Q: A loop glycine, with no side chain to offer, sits where the antibody's light chain meets this target, a UTRA domain-containing protein from Streptomyces.

The target sequence is: MGGSEWVSTSVPYLFVSSGGQGDAWAAEAAAEGRRGGQRIIQAGEVAAPEAVAELLGLPVGQRVVARRRIMYLDGEPCELTDTYYPVSIAGGTALAGTAKIRGGAIRLLADLGHVGVRVREDVTARLGSGHEREQLGLAADEPVLQLTRLTLDDEDRPIQVDIMVMPPRRQKLRYEIRIG

The starting antibody Fv is: VH: EVQLVESGGGLVQPGGSLRLSCAASGFTFSDFNMNWVRQAPGKGLEWVGEILNKGGLGTTHYAESVKGRFTISRDDSKNSLYLQMNSLKTEDTAVYYCARMYWLNGEYYDPDDLLDPWGQGTTVTVSS VL: DIVMTQTPLSLSVTPGQPASISCKSSQSVQNRGGGTFLNWVLQKPGQSPQRLIYENSNRDSGVPDRFSGSGSGTDFTLKISRVEAEDVGVYYCMQNFNLATFGQGTKLEIK

Predicted starting complex, target first:
């Protein structure tokens, strides 16, 4: 059993801890005896990519707040993570800046009146782009998994889209569903 | 301004114990991993160990030369870092620095997060 | 542990002349994405250590541009294009890819 394989689940990233934890990735890695890290590449308002605008229910080219980061496990890049918020929700907030979000993004959104209650996750497989291969250290024929997560509030309004790209040779997505 | 101030050094006999402290100010201490580094007289720098930040659950790692004898802890409410040294040996004689050392696996967002401040050091002498 | 080996261990340089310090690691300190966990630290006489260069080639704020870092894989170099009197001290390379380890240090003196 290799120490480099990582099993990802969605649950730690969907809920605010009662202790106000701000860094679910670092805590999840530390619980497994690993070192989790991240680097913000970009944060601010951008024109929404077409797929993001569609998921958020926005006109093509509408402004969104984007937070783009590289995730690390034991110093190795393991995921490219892009998070998008409607500008109506996140414009002018700490989400639009590069500074650390004290208490985490979920708590900040909740304080602004935006609470996710349902998510939809689509997982696709494809070859990585040239940029993704460079950033993740992939071979040319190495595929990626793309996890697209849409977060909805209690009125089914979109509040957040996450696009996560990860190498399947280093990371497994696990879904465990109760039947009954 | 960021400051780190070590204290608690002194003279101790082999086999004894000593506890060092490092008081931090000028930054949000709980956001940062912290390190101890030592320098024996006339020698180079040697990393002693680290303690991860709150997000990393305060996980510790140690150099092999001190593993099992030294314990790093932190109190984020007091902005303080500690080094408990047990079963001291003469080769542990050194100036001990606390430091905030850059690491890609830590989260950083602005130029001040990239700083690697070091304290002034506190001297530990282990001799019979 | 990753062993860091510096050469030379001592340099004596005429002011205005260049200096070069080599650092070799026992294994790669680069991650898959090309990130390099190699740093250079200076300890001036009577002072605490201070970092000069992080991630192989990035100068810290306030570090003069006469300092430059380069290299890849296991072989790294710190260069000072024109040594000044204030540059005296001991220079260490340090990796922080797997835990942290320092080189032995290179003492720079003025002739």
């Amino acid at each position: 059993m290799g120490g480099s394989e990582w099993v990802s689940t969605s649950v730690p990233y969907l809920f605010v801890s009662s202790g106000g934890q701000g860094d679910a990735w670092a805590a999840e890695a530390a619980a497994e005896g690993r070192r989790g890290g991240q680097r913000i590449i970009q944060a601010g308002e951008v024109a929404a990519p077409e797929a993001v605008a569609e998921l958020l229910g926005l006109p093509v080219g509408q402004r969104v707040v984007a937070r783009r980061r590289i995730m690390y496990l034991d110093g190795e890049p393991c995921e490219l993570t892009d998070t998008y918020y409607p500008v109506s929700i996140a414009g002018g907030t700490a989400l639009a800046g590069t500074a650390k979000i004290r208490g985490g993004a979920i708590r900040l959104l909740a304080d602004l009146g935006h609470v996710g209650v349902r998510v939809r996750e689509d997982v696709t497989a494809r070859l990585g782009s040239g940029h993704e291969r460079e950033q993740l250290g992939l071979a040319a024929d190495e595929p990626v998994l793309q996890l697209t997560r849409l977060t909805l509030d209690d009125e089914d309004r979109p509040i957040q889209v996450d696009i996560m790209v990860m190498p399947p040779r280093r990371q497994k997505l696990r879904y465990e569903i109760r039947i009954g | 301004e960021v400051q780190l101030v070590e204290s608690g050094g002194g003279l101790v006999q082999p086999g004894g114990s000593l506890r060092l402290s490092c008081a931090a100010s000028g930054f949000t201490f709980s956001d940062f991993n912290m390190n101890w580094v030592r320098q024996a007289p006339g020698k180079g720098l040697e990393w002693v160990g680290e303690i991860l930040n709150k997000g990393g659950l305060g996980t510790t790692h140690y150099a092999e030369s001190v593993k099992g004898r030294f314990t790093i802890s932190r109190d984020d409410s007091k902005n303080s870092l500690y080094l408990q040294m047990n079963s001291l040996k003469t080769e542990d004689t050194a100036v001990y620095y606390c430091a905030r050392m850059y690491w890609l696996n830590g989260e950083y967002y602005d130029p001040d997060d990239l700083l690697d401040p070091w304290g002034q050091g506190t001297t530990v002498t282990v001799s019979s | 542990d990753i062993v860091m080996t510096q050469t030379p261990l001592s340099l004596s340089v005429t002011p205005g002349q260049p200096a070069s310090i080599s650092c070799k690691s026992s294994q790669s300190v680069q991650n898959r994405g090309g990130g390099t966990f190699l740093n250079w630290v200076l300890q001036k006489p009577g002072q605490s250590p201070q970092r000069l260069i992080y991630e192989n080639s990035n100068r810290d704020s306030g570090v003069p541009d006469r300092f430059s870092g380069s290299g890849s894989g296991t072989d790294f170099t710190l260069k000072i294009s024109r040594v000044e009197a204030e540059d005296v001290g001991v220079y260490y390379c340090m990796q922080n890819f797997n835990l942290a380890t320092f080189g032995q240090g290179t003492k720079l003196e003025i002739k």

How should I read the comparisons?

A: Every structure and outcome here reflects a computed picture of the interface, and none is a laboratory measurement. Numbering is sequential along each chain, with no antibody scheme, which makes that glycine target Gly75.

Q: What does heavy-chain Asp31Ala, in CDR-H1, do to the starting design?

A: Predicted affinity falls sharply. The aspartate forms salt bridges with target Lys100 and Arg102, and the alanine variant cannot be placed reliably, probably because those positive charges lose their partner. The start remains the running best.

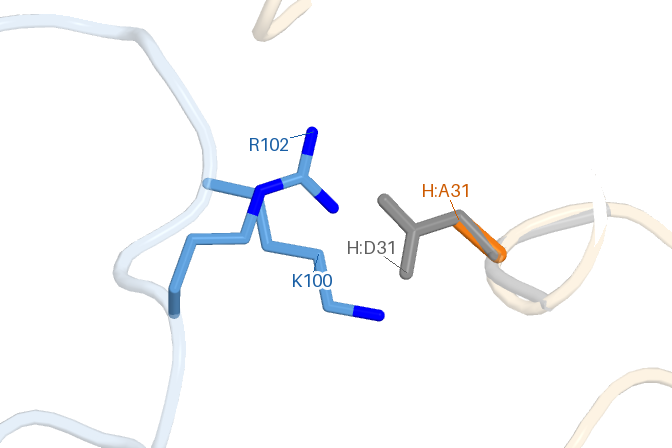
Heavy-chain Asp31Ala overlaid on the earlier pose, with the old side chain gray, the new one orange, and target Lys100 and Arg102 blue. In every panel, a dashed line is a polar contact in that particular model; the text follows the consensus of the predictions, so the two can differ.

Q: And heavy-chain Thr28Leu, in the same loop?

A: Predicted binding is improved. A hydrogen bond to target Arg102 gives way to packing against it, which may suit the arginine's long hydrocarbon stem. Although heavy-chain Glu107 loses a salt bridge with target Lys100, this becomes the running best.

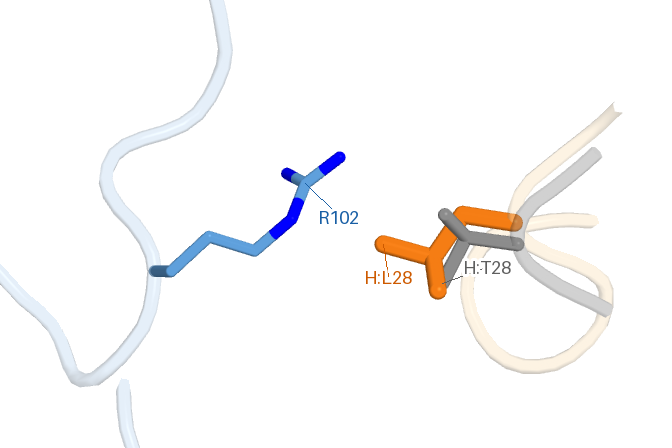
Heavy-chain Thr28Leu beside target Arg102.

Q: What about heavy-chain Leu28Thr with light-chain Phe37His?

A: Predicted binding is greatly reduced, and neither mutation is kept. Leu28 lies against target Arg102 and Phe37, in CDR-L1, against target Gly75, but the variant has no dependable pose. Since Thr28 merely restores the start, suspicion falls on His37, which may be too polar to cover the glycine well.

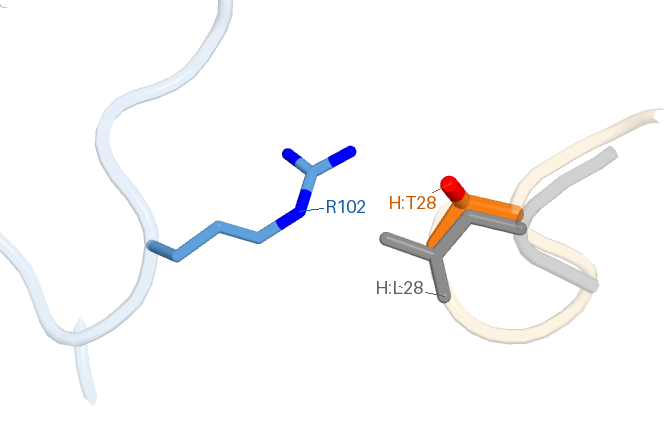
Heavy-chain Leu28Thr on the earlier pose, near target Arg102.

Q: How does heavy-chain Asp31Gln fare?

A: Predicted affinity falls steeply, so Asp31 stays. Its salt bridges to target Lys100 and Arg102 give way to an uncertain placement. Polar glutamine does not rescue what alanine lacks, suggesting that the negative charge matters.

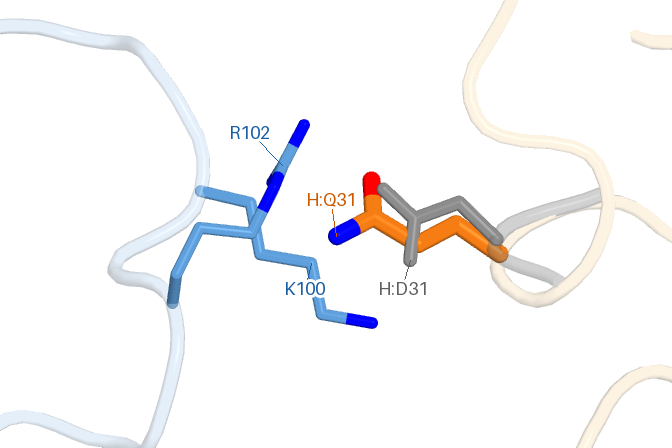
Heavy-chain Asp31Gln on the earlier pose, with target Lys100 and Arg102.

Q: What happens with light-chain Phe97His, in CDR-L3?

A: There is a large fall in predicted affinity, and Phe97 is retained. It rests on target Gly75 and Glu76, whereas histidine yields no trustworthy arrangement. This target loop seems to prefer a nonpolar ring.

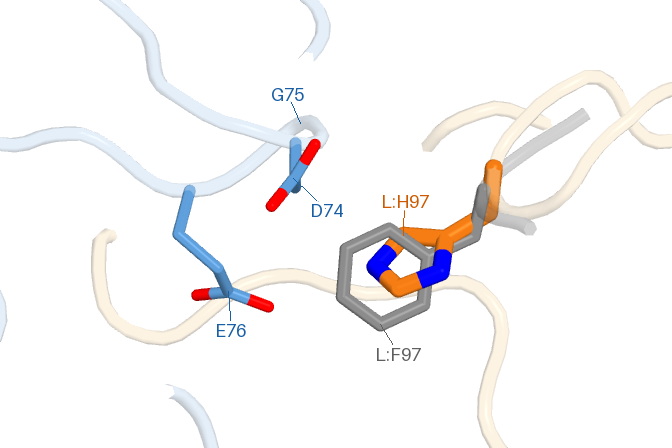
Light-chain Phe97His with target Asp74, Gly75 and Glu76.

Q: And heavy-chain Gly55Ala, in CDR-H2?

A: Predicted affinity rises, and Ala55 joins the running best. The backbone hydrogen bond to target Ala27 persists, and alanine adds contact with target Asp23, plausibly filling a small gap beside the helix. Heavy-chain Trp103, Tyr108 and Tyr109 also gain contacts with target Asp74, Lys100 and Arg102, respectively.

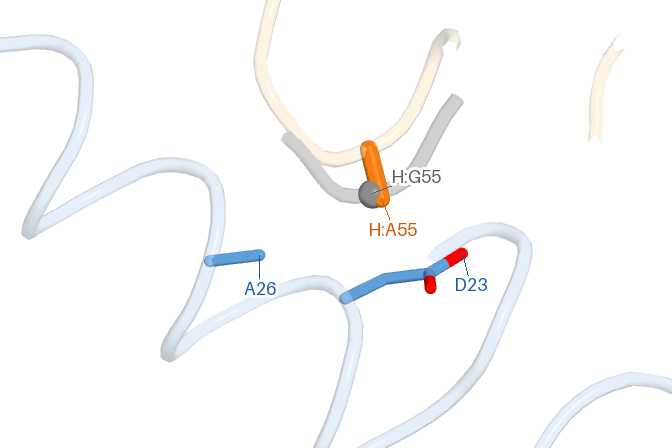
Heavy-chain Gly55Ala beside target Asp23 and Ala26.

Q: What comes of pairing heavy-chain Gly106Ala and Glu107Arg, in CDR-H3?

A: Predicted binding is much reduced, so both are dropped. Gly106 shares a backbone hydrogen bond with target Gln38, while Glu107 touches target Gln38, Ile40 and Lys100 and pairs with Arg69. The variant finds no convincing fit. Arginine may be repelled by this positive patch, but the trial cannot separate the mutations.

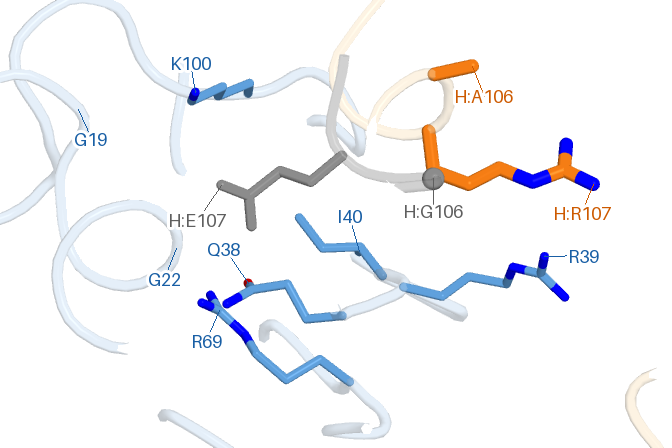
Heavy-chain Gly106Ala and Glu107Arg on the earlier pose, near target Gln38, Ile40, Arg69 and Lys100.

Q: How about heavy-chain Glu50Arg with heavy-chain Leu104Val?

A: Predicted affinity falls a long way, and the running best stands. Glu50, in CDR-H2, makes a salt bridge with target Arg35, and Leu104, in CDR-H3, lies against target Tyr72 and Gly75. With both changed, the pose is unresolved. Charge reversal, valine's shorter reach, or both could be responsible.

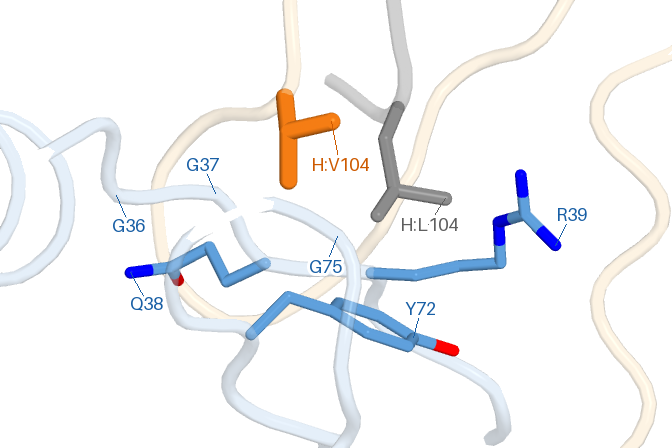
Heavy-chain Leu104Val on the earlier pose, near target Arg39, Tyr72 and Gly75.

Q: And heavy-chain Glu107Met with light-chain Asn31Asp?

A: Predicted binding is severely reduced, and neither carries forward. Glu107 pairs with target Arg69, while Asn31, in CDR-L1, hydrogen-bonds to the target's Gly75 backbone and touches Glu76 and Pro77. No reliable pose remains. Methionine removes a charge, and aspartate replaces a hydrogen-bond donor with an acid beside Glu76, so either could hurt.

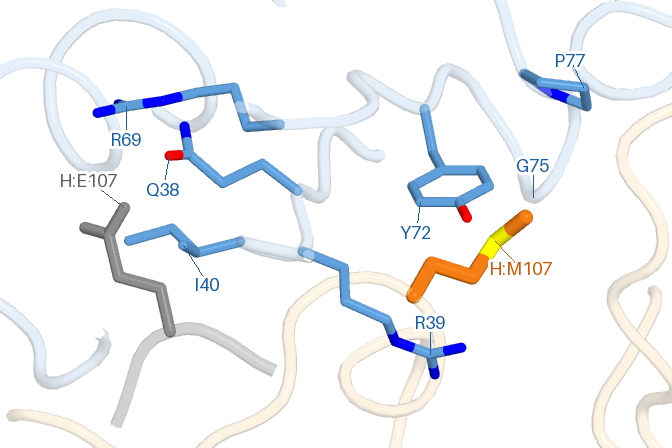
Heavy-chain Glu107Met on the earlier pose, near target Gln38, Ile40 and Arg69.

Q: What about heavy-chain Tyr108Gln with light-chain Gly35Leu?

A: Predicted binding is improved, and both enter the running best. In CDR-H3, position 108 trades a backbone hydrogen bond with target Lys100 for a glancing contact. In CDR-L1, Leu35 reaches target Arg39 and Tyr72, where glycine has no consistent partner. That added packing is a plausible cause, though neither mutation is tested alone.

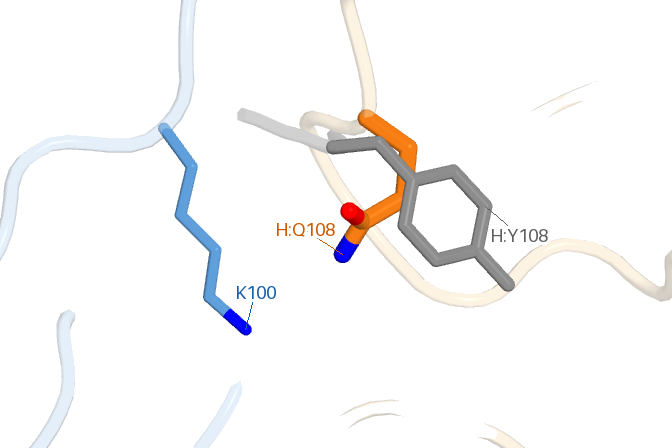
Heavy-chain Tyr108Gln beside target Lys100.

Q: What does heavy-chain Leu57Ile do, in CDR-H2?

A: Predicted binding is essentially unchanged, so Leu57 stays. Leucine covers target Ala27 and Ala30, and isoleucine only Ala30, while heavy-chain Glu107 picks up target Ala99. This helix face appears to accept either hydrophobic shape.

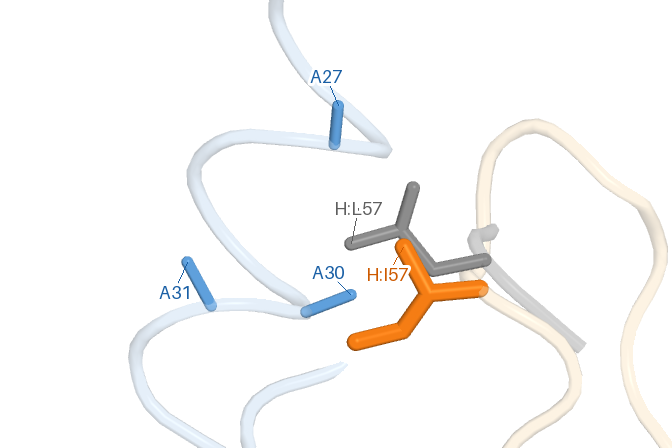
Heavy-chain Leu57Ile with target Ala27, Ala30 and Ala31.

Q: And heavy-chain Gly106Leu?

A: Predicted affinity holds about level, and glycine is kept. Gly106 now only grazes target Gln38, and leucine makes no lasting contact, while heavy-chain Glu107 loses a salt bridge to target Arg67. This tolerance of bulk hints that Glu107Arg is the costlier half of the earlier pair.

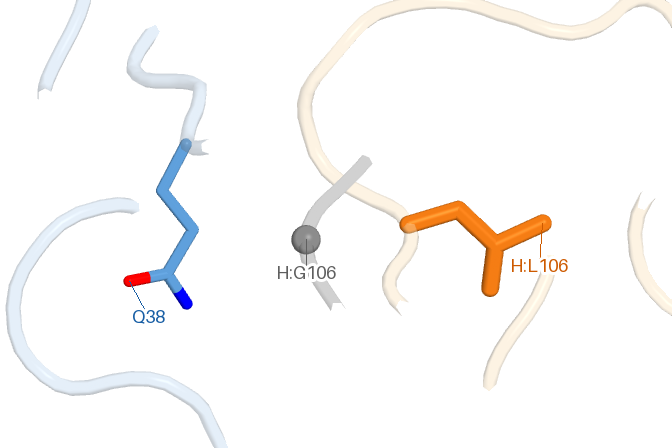
Heavy-chain Gly106Leu beside target Gln38.

Q: How does heavy-chain Trp103Tyr, in CDR-H3, compare?

A: Predicted binding is about the same, leaving Trp103 in place. Tryptophan spans target Arg35, Asp74 and Gly75. Tyrosine keeps Arg35 and hydrogen-bonds to the Gly75 backbone, perhaps offsetting lost packing, including that of heavy-chain Leu52 on target Arg35.

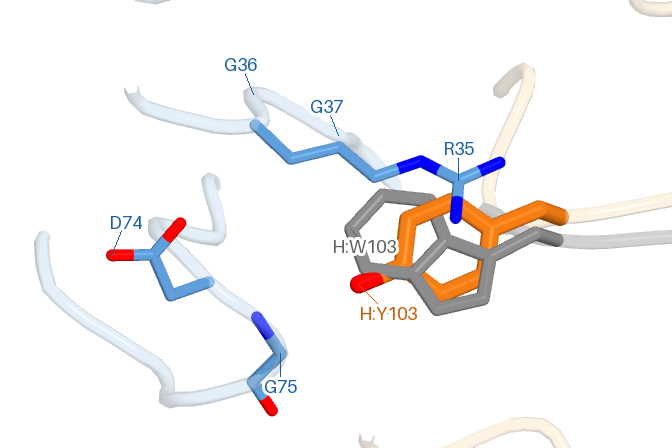
Heavy-chain Trp103Tyr with target Arg35, Asp74 and Gly75.

Q: What about heavy-chain Glu107Asp?

A: Predicted affinity hardly moves, and Glu107 remains. The shorter acid gives up salt bridges with target Arg67 and Arg69, still touches Ile40, and hydrogen-bonds to target Thr98. Those particular bridges therefore look dispensable, although a negative charge in this region may still help.

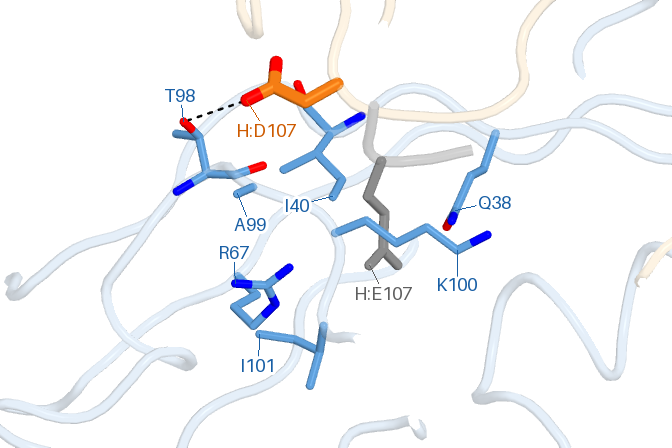
Heavy-chain Glu107Asp among target Ile40, Arg67, Thr98 and Lys100.

Q: And light-chain Gly33Phe, in CDR-L1?

A: Predicted affinity falls heavily, so glycine stays. It just brushes target Pro77, Glu134 and Gln135, and the phenylalanine variant has no settled placement. The ring may lack room, or the loop may need glycine's flexibility; the contacts do not decide.

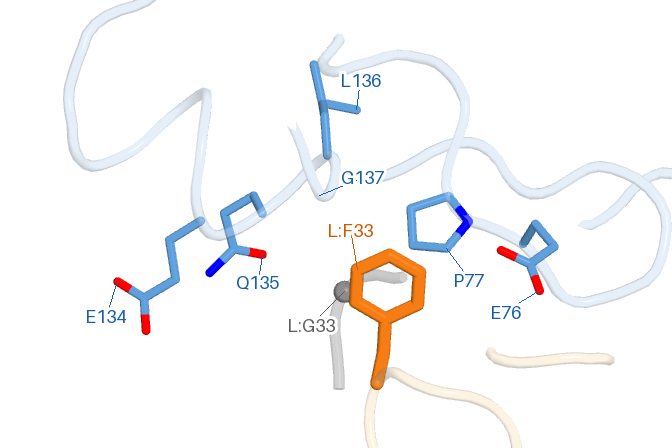
Light-chain Gly33Phe near target Pro77, Glu134 and Gln135.

Q: What happens with heavy-chain Ala55Leu plus heavy-chain Leu104His?

A: Predicted binding is strongly reduced, and neither is adopted. Leu55 preserves alanine's contacts with target Asp23 and Ala27. His104, however, loses leucine's backbone hydrogen bond to target Gln38 and its packing on Tyr72. Heavy-chain Trp103 also lets go of target Arg35 and Gly75, and heavy-chain Glu107 of target Ile40. This points toward His104 without isolating it.

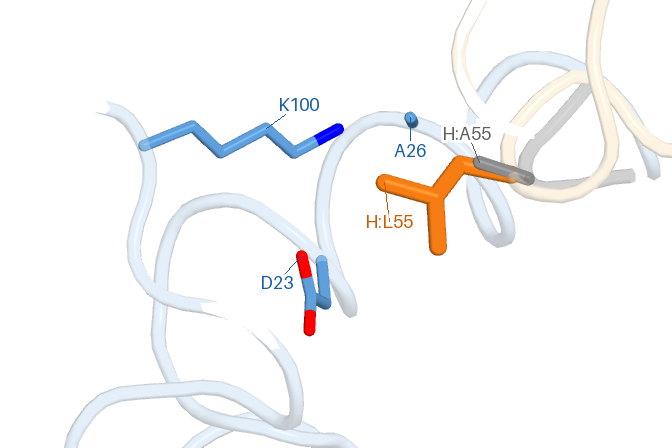
Heavy-chain Ala55Leu with target Asp23, Ala26 and Lys100.

Q: Which design ranks highest overall?

A: The one carrying heavy-chain Thr28Leu, Gly55Ala and Tyr108Gln with light-chain Gly35Leu. Its predicted binding is greatly improved over the start, and its interface is modelled with confidence.

Its sequence is: VH: EVQLVESGGGLVQPGGSLRLSCAASGFLFSDFNMNWVRQAPGKGLEWVGEILNKAGLGTTHYAESVKGRFTISRDDSKNSLYLQMNSLKTEDTAVYYCARMYWLNGEQYDPDDLLDPWGQGTTVTVSS VL: DIVMTQTPLSLSVTPGQPASISCKSSQSVQNRGGLTFLNWVLQKPGQSPQRLIYENSNRDSGVPDRFSGSGSGTDFTLKISRVEAEDVGVYYCMQNFNLATFGQGTKLEIK

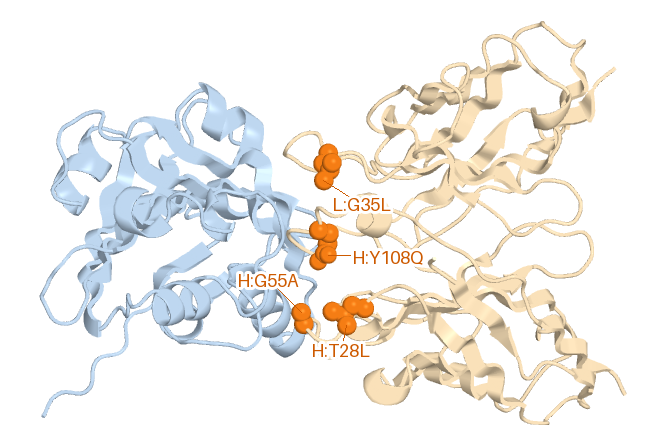
The final complex, with the target pale blue, the binder pale orange, and side chains that differ from the start as orange spheres.

Q: So what does this target want from a binder?

A: The predictions favor acids facing its basic residues. The clearest case is heavy-chain Asp31 at target Lys100. Heavy-chain Glu107 meets target Arg67 and Arg69, though aspartate serves about as well. Heavy-chain Glu50 pairs with target Arg35 and light-chain Glu55 with target Arg39, but neither is probed alone.

Around target Gly75 and Tyr72, they favor aromatic and aliphatic cover: light-chain Phe37, Phe97 and Leu35, heavy-chain Leu104, and tryptophan or tyrosine at heavy-chain 103, with light-chain Asn31 supplying a hydrogen bond. The target helix suits alanine at heavy-chain 55 and leucine or isoleucine at 57. Leucine is also preferred at heavy-chain 28, although it is not among the final design's steady contacts.

They disfavor neutralizing heavy-chain Asp31, replacing those phenylalanines with histidine, and putting a bulky ring at light-chain 33. On the weaker evidence of paired mutations, they also disfavor turning the interface acids into arginine or replacing heavy-chain Leu104 with valine or histidine.